Biochemist: The target is a PRC-barrel domain containing protein from Bradyrhizobium, possibly just one domain of it. The binder is a 93-residue minibinder.

Target sequence: MQLVKHRAIVILREHVQAEAELVGRAAVLTDGTAGTVDGVFLDESHGLRISIRGHIGKWPISTIRMLQQ

Starting binder: SDEEDIIEIIDLIKKIKNPDSMIAGLLLLVPVLEENPEVDIDKFMKRIEEILGELDKEFLEKLRRRLKKEEKKNSKVVKAFLRSIERIMEEQQ

Co-folded model of the target and the binder:
């Protein structure tokens, strides 16, 4: 069974893609926080979170309401 | 093949820009290597050490602490990672 290996590939591809797509873009979050995404974070539970320049905190990627094109 | 998949995982980890996320990626690699014991880990250690060399001492210490919390099965993979981390940390001084 190759489940562990295939899960690792999927997790890592998603992170690399999100980092490339989001860092440097302006975002508005569901709580009203707004600013430039300056980091994307992968935790051991496979969750993706972002940081916003000038704000303390890491937010689930699902809280992005608006993203600059 | 298993080797091609392991190389792809390592290459994806190399692309990670955030060092805490790079550590998370390296920790994902450990069980992959443990589940594939027929694969010679020494073939990959140069590539893994290239990733470790991108980490500052603070992050190498964080990874070392995480690896030491691993299960008590005396993992050959964990030992190899720890040896490389300790060597690289010495070289950064």
């Amino acid at each position: 069974m190759q489940l562990v290996k295939h899960r690792a590939i999927v997790i890592l591809r998603e992170h690399v893609q999100a980092e490339a797509e989001l860092v440097g873009r302006a975002a508005v979050l569901t709580d009203g926080t707004a600013g430039t995404v300056d980091g994307v974070f992968l935790d051991e539970s496979h969750g993706l979170r972002i940081s916003i320049r000038g704000h303390i905190g890491k937010w689930p990627i699902s809280t992005i309401r608006m993203l600059q094109q | 093949s298993d080797e091609e998949d392991i190389i792809e995982i390592i290459d994806l980890i190399k692309k990670i820009k955030n060092p805490d996320s790079m550590i998370a990626g390296l920790l994902l690699l450990v069980p992959v290597l443990e589940e594939n014991p027929e694969v010679d880990i020494d073939k990959f250690m140069k590539r893994i050490e290239e990733i470790l060399g991108e980490l500052d001492k603070e992050f190498l210490e964080k990874l070392r602490r995480r690896l030491k919390k691993e299960e008590k099965k005396n993992s050959k993979v964990v030992k190899a990672f720890l040896r490389s981390i300790e060597r690289i940390m010495e070289e950064q001084q």

What does the site look like?

Structural biologist: The target's N-terminal helix offers a greasy stripe of Val4, Ala8, Ile9, Leu12 and Val16, bordered by Lys5, Arg13, His15 and Glu19. Beside it lies the stretch from Val40 to His46. The binder approaches mainly with its first two helices and the loop between them. All the structures and binding outcomes we discuss are computed, and none is measured.

Biochemist: Each mutant is compared with the best binder so far, the baseline. Take I9Y+I16K. The binder's Ile9 rests against target Ala8, Ile9 and Leu12, and its Ile16 against target His15.

Structural biologist: That is computed to be strongly unfavorable, and no reliable bound arrangement emerges. Tyrosine may be too bulky for the stripe, or lysine may bring charge where a nonpolar contact is needed.

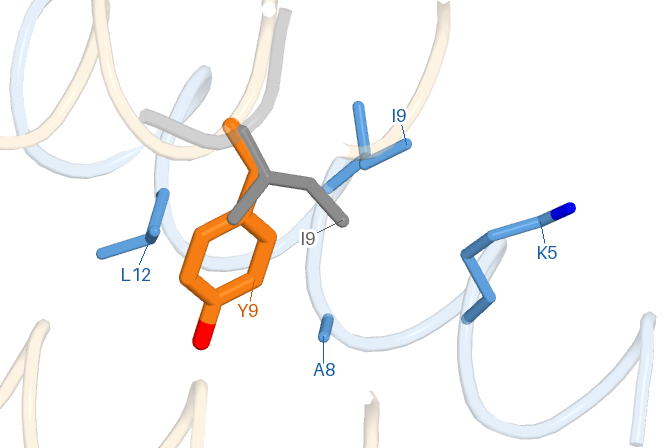
I9Y near target Lys5, Ala8, Ile9 and Leu12, with the old side chain gray, the new one orange and target residues blue. In every panel, a dashed line is a polar contact in that particular model; the text counts only contacts that most of the models share.

Biochemist: What about D5Y+R66H? Asp5 lies against target Lys5 and Ile9 and forms a salt bridge with that lysine. Arg66 has no lasting contact.

Structural biologist: The mutant underperforms in silico. Tyr5 adds contact with target His6, while His66 only grazes target Glu44. The lost salt bridge is a plausible cost, and binder Asn18 also loses a backbone hydrogen bond to target Glu19.

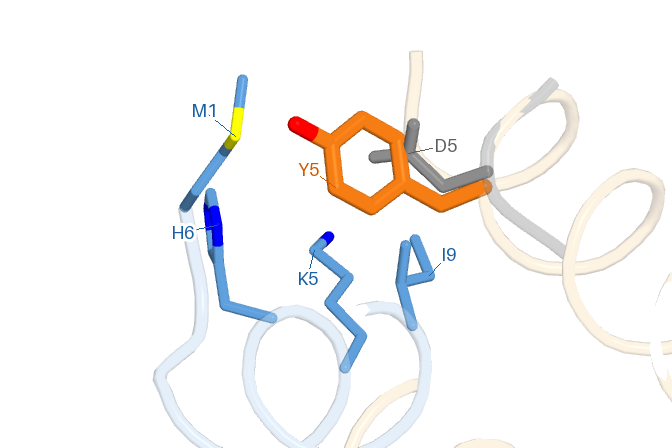
D5Y with target Met1, Lys5, His6 and Ile9.

Biochemist: And L28I+R66K? Leu28, in the second helix, touches target Ile11 and Leu12, while Arg66 is unengaged.

Structural biologist: It is predicted to be harmless, with no gain, so the baseline stays. Ile28 meets target Ala8 and His46 instead, and Lys66 remains free. One set of nonpolar contacts apparently substitutes for another.

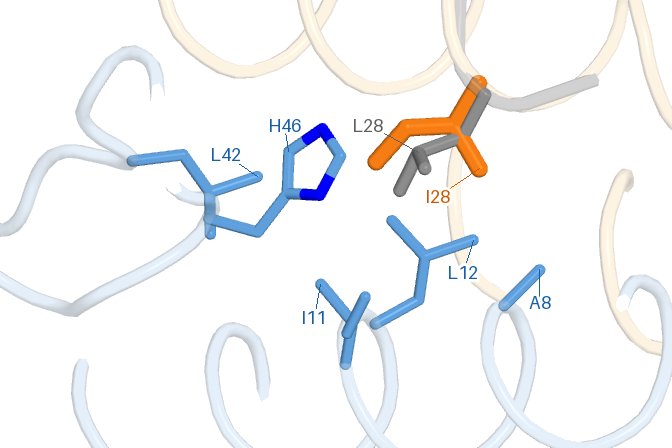
L28I with target Ala8, Ile11, Leu12, Leu42 and His46.

Biochemist: In E8L+P31K+Q92K, Glu8 touches target Ile9 and pairs with target Arg13. Pro31 brushes target Val4, and Gln92 makes no contact.

Structural biologist: The calculation favors this mutant, and it becomes the baseline. Leu8 keeps the contact with target Ile9 without the salt bridge, and neither lysine engages. Binder Asn18 gains a hydrogen bond to the target's Val40 backbone, and binder Leu28 shifts to target Ala8. Leucine may suit the greasy neighbor better, and removing proline may steady the helix, but the credit is shared.

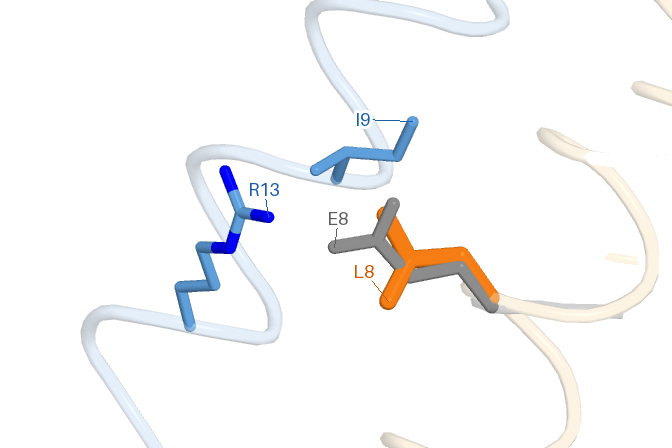
E8L with target Ile9 and Arg13.

Biochemist: Now D5P+L12F+I13A+E35G. Asp5 holds target Lys5 and Ile9, and the binder's Leu12 spans target Ile9, Leu12 and Arg13. Ile13 meets target Leu12, and Glu35 target Val4.

Structural biologist: These are expected to reduce affinity. Phe12 keeps the same partners, but Ala13 hardly reaches the target, Gly35 lets go, and both binder Asp2 and position 5 lose their salt bridges to target Lys5. Proline and glycine could also weaken the helices.

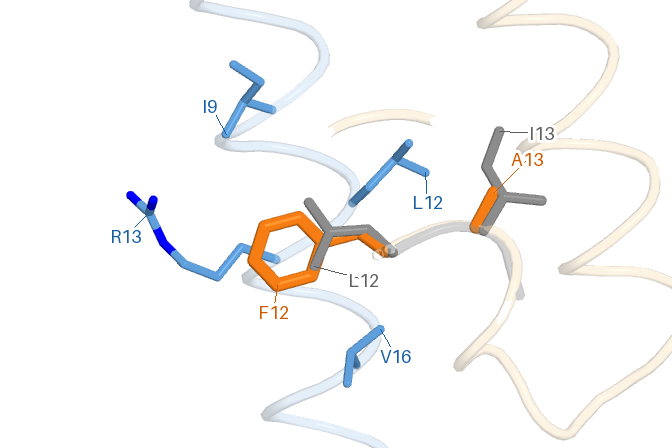
L12F+I13A with target Ile9, Leu12, Arg13 and Val16.

Biochemist: How does I9V+G25E fare? The binder's Ile9 contacts target Ile9 and Leu12, and Gly25 skims target Leu12 and Leu42.

Structural biologist: It is heavily disfavored by the calculation, which finds no trustworthy complex. Glutamate probably forces bulk and charge between those leucines, and valine may underfill its spot.

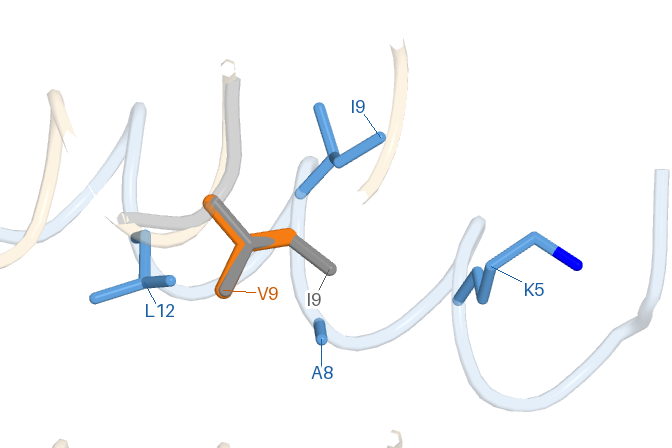
I9V with target Lys5, Ala8, Ile9 and Leu12.

Biochemist: Consider L8F+L12R+R66I. Leu8 touches target Ile9, the binder's Leu12 covers target Ile9, Leu12 and Arg13, and Arg66 grazes target Glu44.

Structural biologist: The mutant is computed to be neutral and is not kept. Phe8 reaches target Arg13 too, and Ile66 stays marginal. Arg12 lies along target Leu12 and Val16 and forms a salt bridge with target Glu19. However, the binder's loop loses its backbone hydrogen bonds to that glutamate, so gains and losses may cancel.

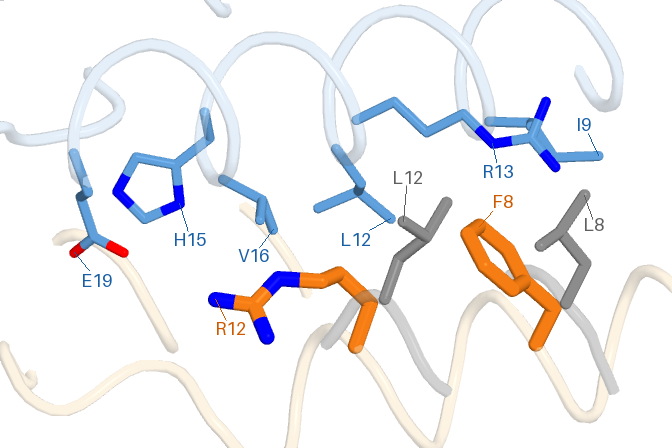
L12R+L8F with target Ile9, Leu12, Arg13, His15, Val16 and Glu19.

Biochemist: Then I16Y+N18I+R66Y. Ile16 touches target His15. Asn18 leans on target Phe41 and hydrogen bonds to target Glu19 and the Val40 backbone. Arg66 still skims target Glu44.

Structural biologist: That is predicted to be harmful. Tyr16 hydrogen bonds to target His15 and reaches target Leu12 and Val16, while Tyr66 is free. Ile18 keeps its backbone bond to target Glu19 but leaves target Val40 and Phe41 for Val23. Isoleucine has no amide to bond with the strand, which may outweigh the added contacts.

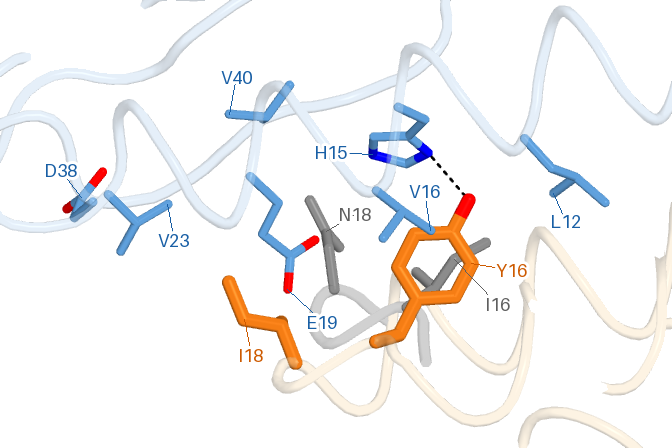
I16Y+N18I with target Leu12, His15, Val16, Glu19, Val23 and Val40.

Biochemist: What of L12I+I16L? The binder's Leu12 touches target Ile9, Leu12 and Arg13, and Ile16 touches target His15.

Structural biologist: It underperforms in silico. Ile12 retains only target Leu12, and although Leu16 still meets target His15, neighboring contacts with target His15, Val16 and Glu19 disappear. These side chains are isomers, so branching shape seems to matter as well as greasiness.

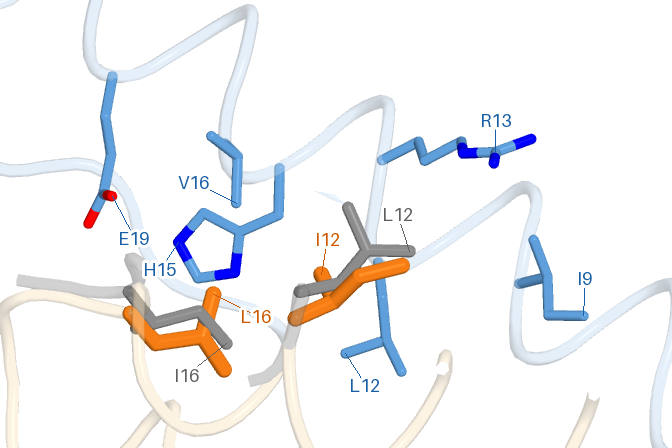
L12I+I16L with target Ile9, Leu12, Arg13, His15, Val16 and Glu19.

Biochemist: Take D5W+I16Y+K17A. Asp5 contacts target Lys5 and Ile9, Ile16 contacts target His15, and the backbone of Lys17 bonds to target Glu19.

Structural biologist: The combination is computed to be unfavorable. Trp5 touches target Lys5 but cannot form the salt bridge. Tyr16 adds target Leu12, yet Ala17 and binder Asn18 lose their bonds to target Glu19. The larger ring may push the loop out of place.

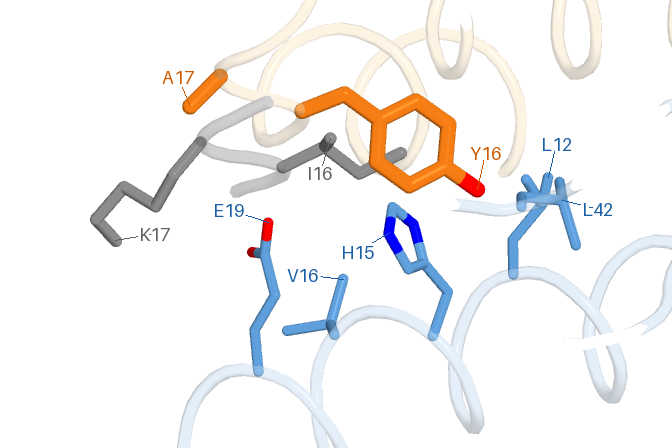
I16Y+K17A with target Leu12, His15, Val16, Glu19 and Leu42.

Biochemist: And D20S+A24V? Asp20 has no persistent partner, and Ala24 sits against target Leu42.

Structural biologist: This pair is expected to enhance affinity and becomes the baseline. Val24 extends across target Leu42, Asp43 and Glu44, and binder Leu28 regains target Ile11. Valine probably fills space that alanine leaves empty. Ser20 makes no contact, though removing a negative charge near an acidic stretch could also help.

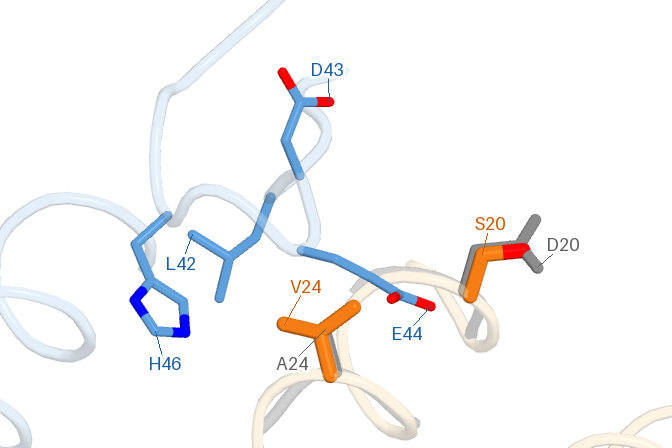
A24V+D20S with target Leu42, Asp43, Glu44 and His46.

Biochemist: Now L8F+I13F+V32I+R66L. Leu8 touches target Ile9, Ile13 target Leu12, and Val32 target Val4 and Lys5. Arg66 now has a salt bridge with target Glu44.

Structural biologist: The calculation disfavors it by a wide margin. The replacements at 8, 13 and 32 keep their partners, but Leu66 loses the salt bridge, and the binder's Ile9 comes off target Ala8 and Leu12. Added bulk may wedge the helices apart. L8F appears in an earlier neutral mutant, so it is a less likely culprit.

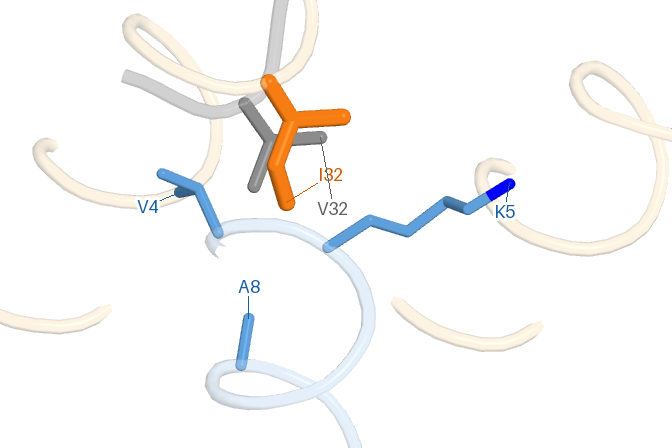
V32I with target Val4, Lys5 and Ala8.

Biochemist: What about K17A+E34N+N36T+I41P? Lys17 lies against target Glu19 and bonds to it through its backbone. Asn36 brushes target Lys5, and Glu34 and Ile41 have no target partners.

Structural biologist: The set is predicted to be helpful, making it the new baseline. Ala17 keeps the backbone bond, and the other new residues stay clear of the target. The contacts don't explain the gain.

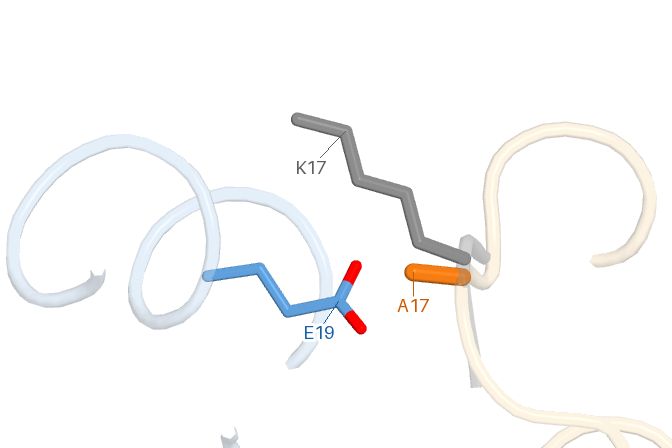
K17A with target Glu19.

Biochemist: Consider I9L+K15E+A17L+V24E. The binder's Ile9 touches target Ile9 and Leu12, Lys15 touches target Val16, and Ala17 bonds to target Glu19. Val24 covers target Leu42 through Glu44.

Structural biologist: These are expected to reduce affinity. Glu15 and Leu17 keep their partners, while Leu9 trades target Leu12 for Ala8. Glu24 ends up close to target Glu44, so charge repulsion is a likely contributor.

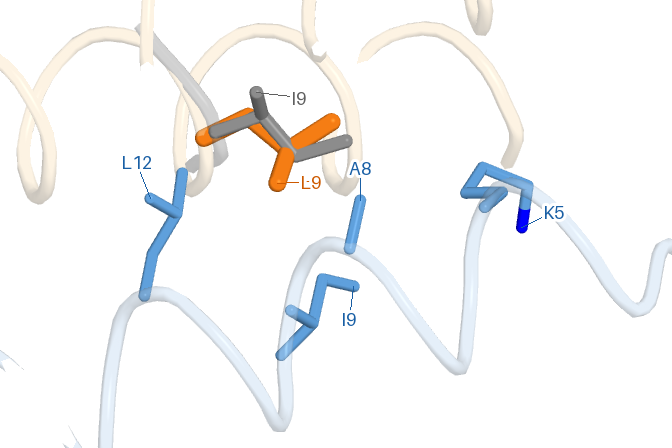
I9L with target Lys5, Ala8, Ile9 and Leu12.

Biochemist: In I9T+I16L+A17V+R66K, the binder's Ile9 again starts on target Ile9 and Leu12. Ile16 meets target His15, Ala17 bonds to target Glu19, and Arg66 pairs with target Glu44.

Structural biologist: The mutant is disfavored by the calculation. Leu16 and Lys66 preserve their interactions, but Val17 loses the backbone bond and Thr9 scarcely reaches the stripe. A small polar residue is probably a poor match for that surface.

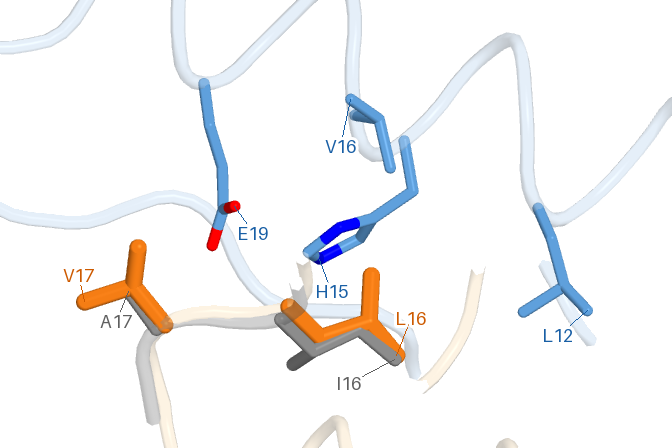
I16L+A17V with target Leu12, His15, Val16 and Glu19.

Biochemist: How about I13V+V24F+L27V+P37V? Ile13 touches target Leu12, and Val24 spans target Leu42 through Glu44. Leu27 and Pro37 make no contact.

Structural biologist: It underperforms severely in silico. Val13 and Phe24 keep the same partners, the other two stay unengaged, and binder Asn18 loses its bond to target Val40. Phenylalanine may overfill position 24, or the binder's fold may suffer, but the contacts say little about so large a drop.

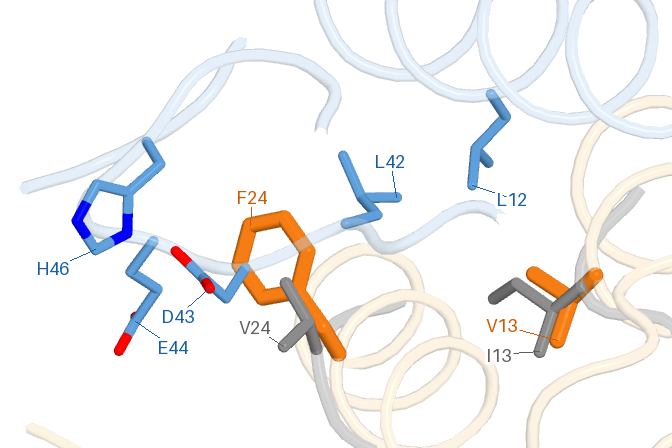
V24F+I13V with target Leu12, Leu42, Asp43, Glu44 and His46.

Biochemist: Then D5E+I9V+L12M+S21N. Asp5 holds target Lys5 and Ile9. The binder's Ile9 touches target Ile9 and Leu12, and its Leu12 touches target Leu12 and Arg13. Ser21 rests on target Leu42 and bonds to its backbone.

Structural biologist: That is computed to be very unfavorable. Glu5 keeps the salt bridge, Met12 adds target Ile9, and Asn21 adds target His15, Phe41 and a bond to Val40. But Val9 loses target Leu12, and the binder's loop loses its bonds to target Glu19 and Val40. Asn21 may displace Asn18 while valine leaves a gap.

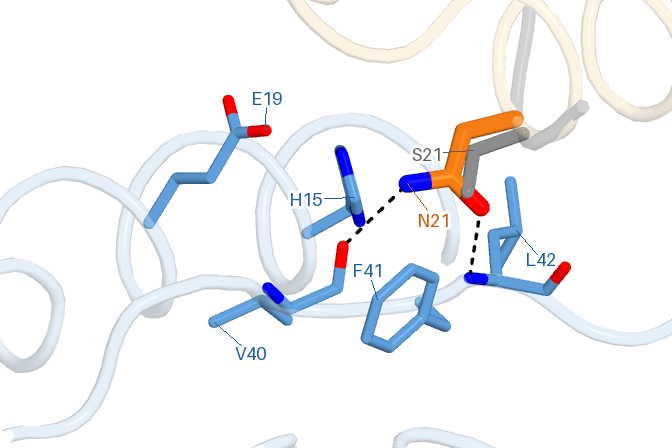
S21N with target His15, Glu19, Val40, Phe41 and Leu42.

Biochemist: And A17K+K57A? Ala17 bonds to target Glu19 through its backbone, and Lys57 has no target partner.

Structural biologist: The predicted effect is negligible, so the baseline stands. Lys17 keeps the bond and again lies against target Glu19, while Ala57 touches nothing on the target. This suggests the backbone matters more here than the choice between lysine and alanine.

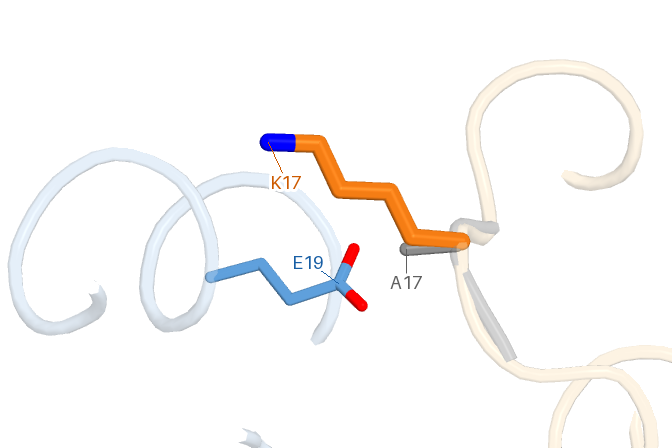
A17K with target Glu19.

Biochemist: Which design comes out best overall?

Structural biologist: The one carrying E8L+P31K+Q92K, D20S+A24V and K17A+E34N+N36T+I41P. It far outperforms the start in silico, with a confidently predicted interface.

Final binder: SDEEDIILIIDLIKKIANPSSMIVGLLLLVKVLNETPEVDPDKFMKRIEEILGELDKEFLEKLRRRLKKEEKKNSKVVKAFLRSIERIMEEKQ

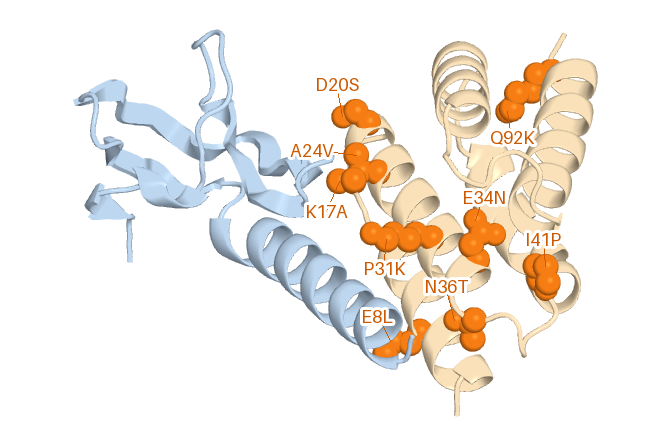
The whole final complex, with the target pale blue, the binder pale orange and side chains that differ from the start as orange spheres.

Biochemist: So what does this target want from a binder?

Structural biologist: The predictions favor well-fitted aliphatic side chains along its helix: binder Leu8, Ile9, Leu12, Ile13, Ile16, Leu28 and Val32. Every mutant that changes binder Ile9, Ile13 or Ile16 is computed to be unfavorable, though always alongside other mutations. Position 28 appears to tolerate isoleucine, and position 12 arginine. Against target Leu42, they favor a modest nonpolar residue such as valine at position 24.

Around that core, they favor binder Asp2 and Asp5 beside target Lys5, and a positive residue at 66 near target Glu44. The binder's loop should keep the backbone of residue 17 bonded to target Glu19, with Asn18 and Ser21 bonding to the target backbone at Val40 and Leu42. The predictions argue against acids at binder positions 24 and 25, aromatic rings at 5, 9, 13, 16 and 24, and extra contacts that come at the cost of the loop's hydrogen bonds.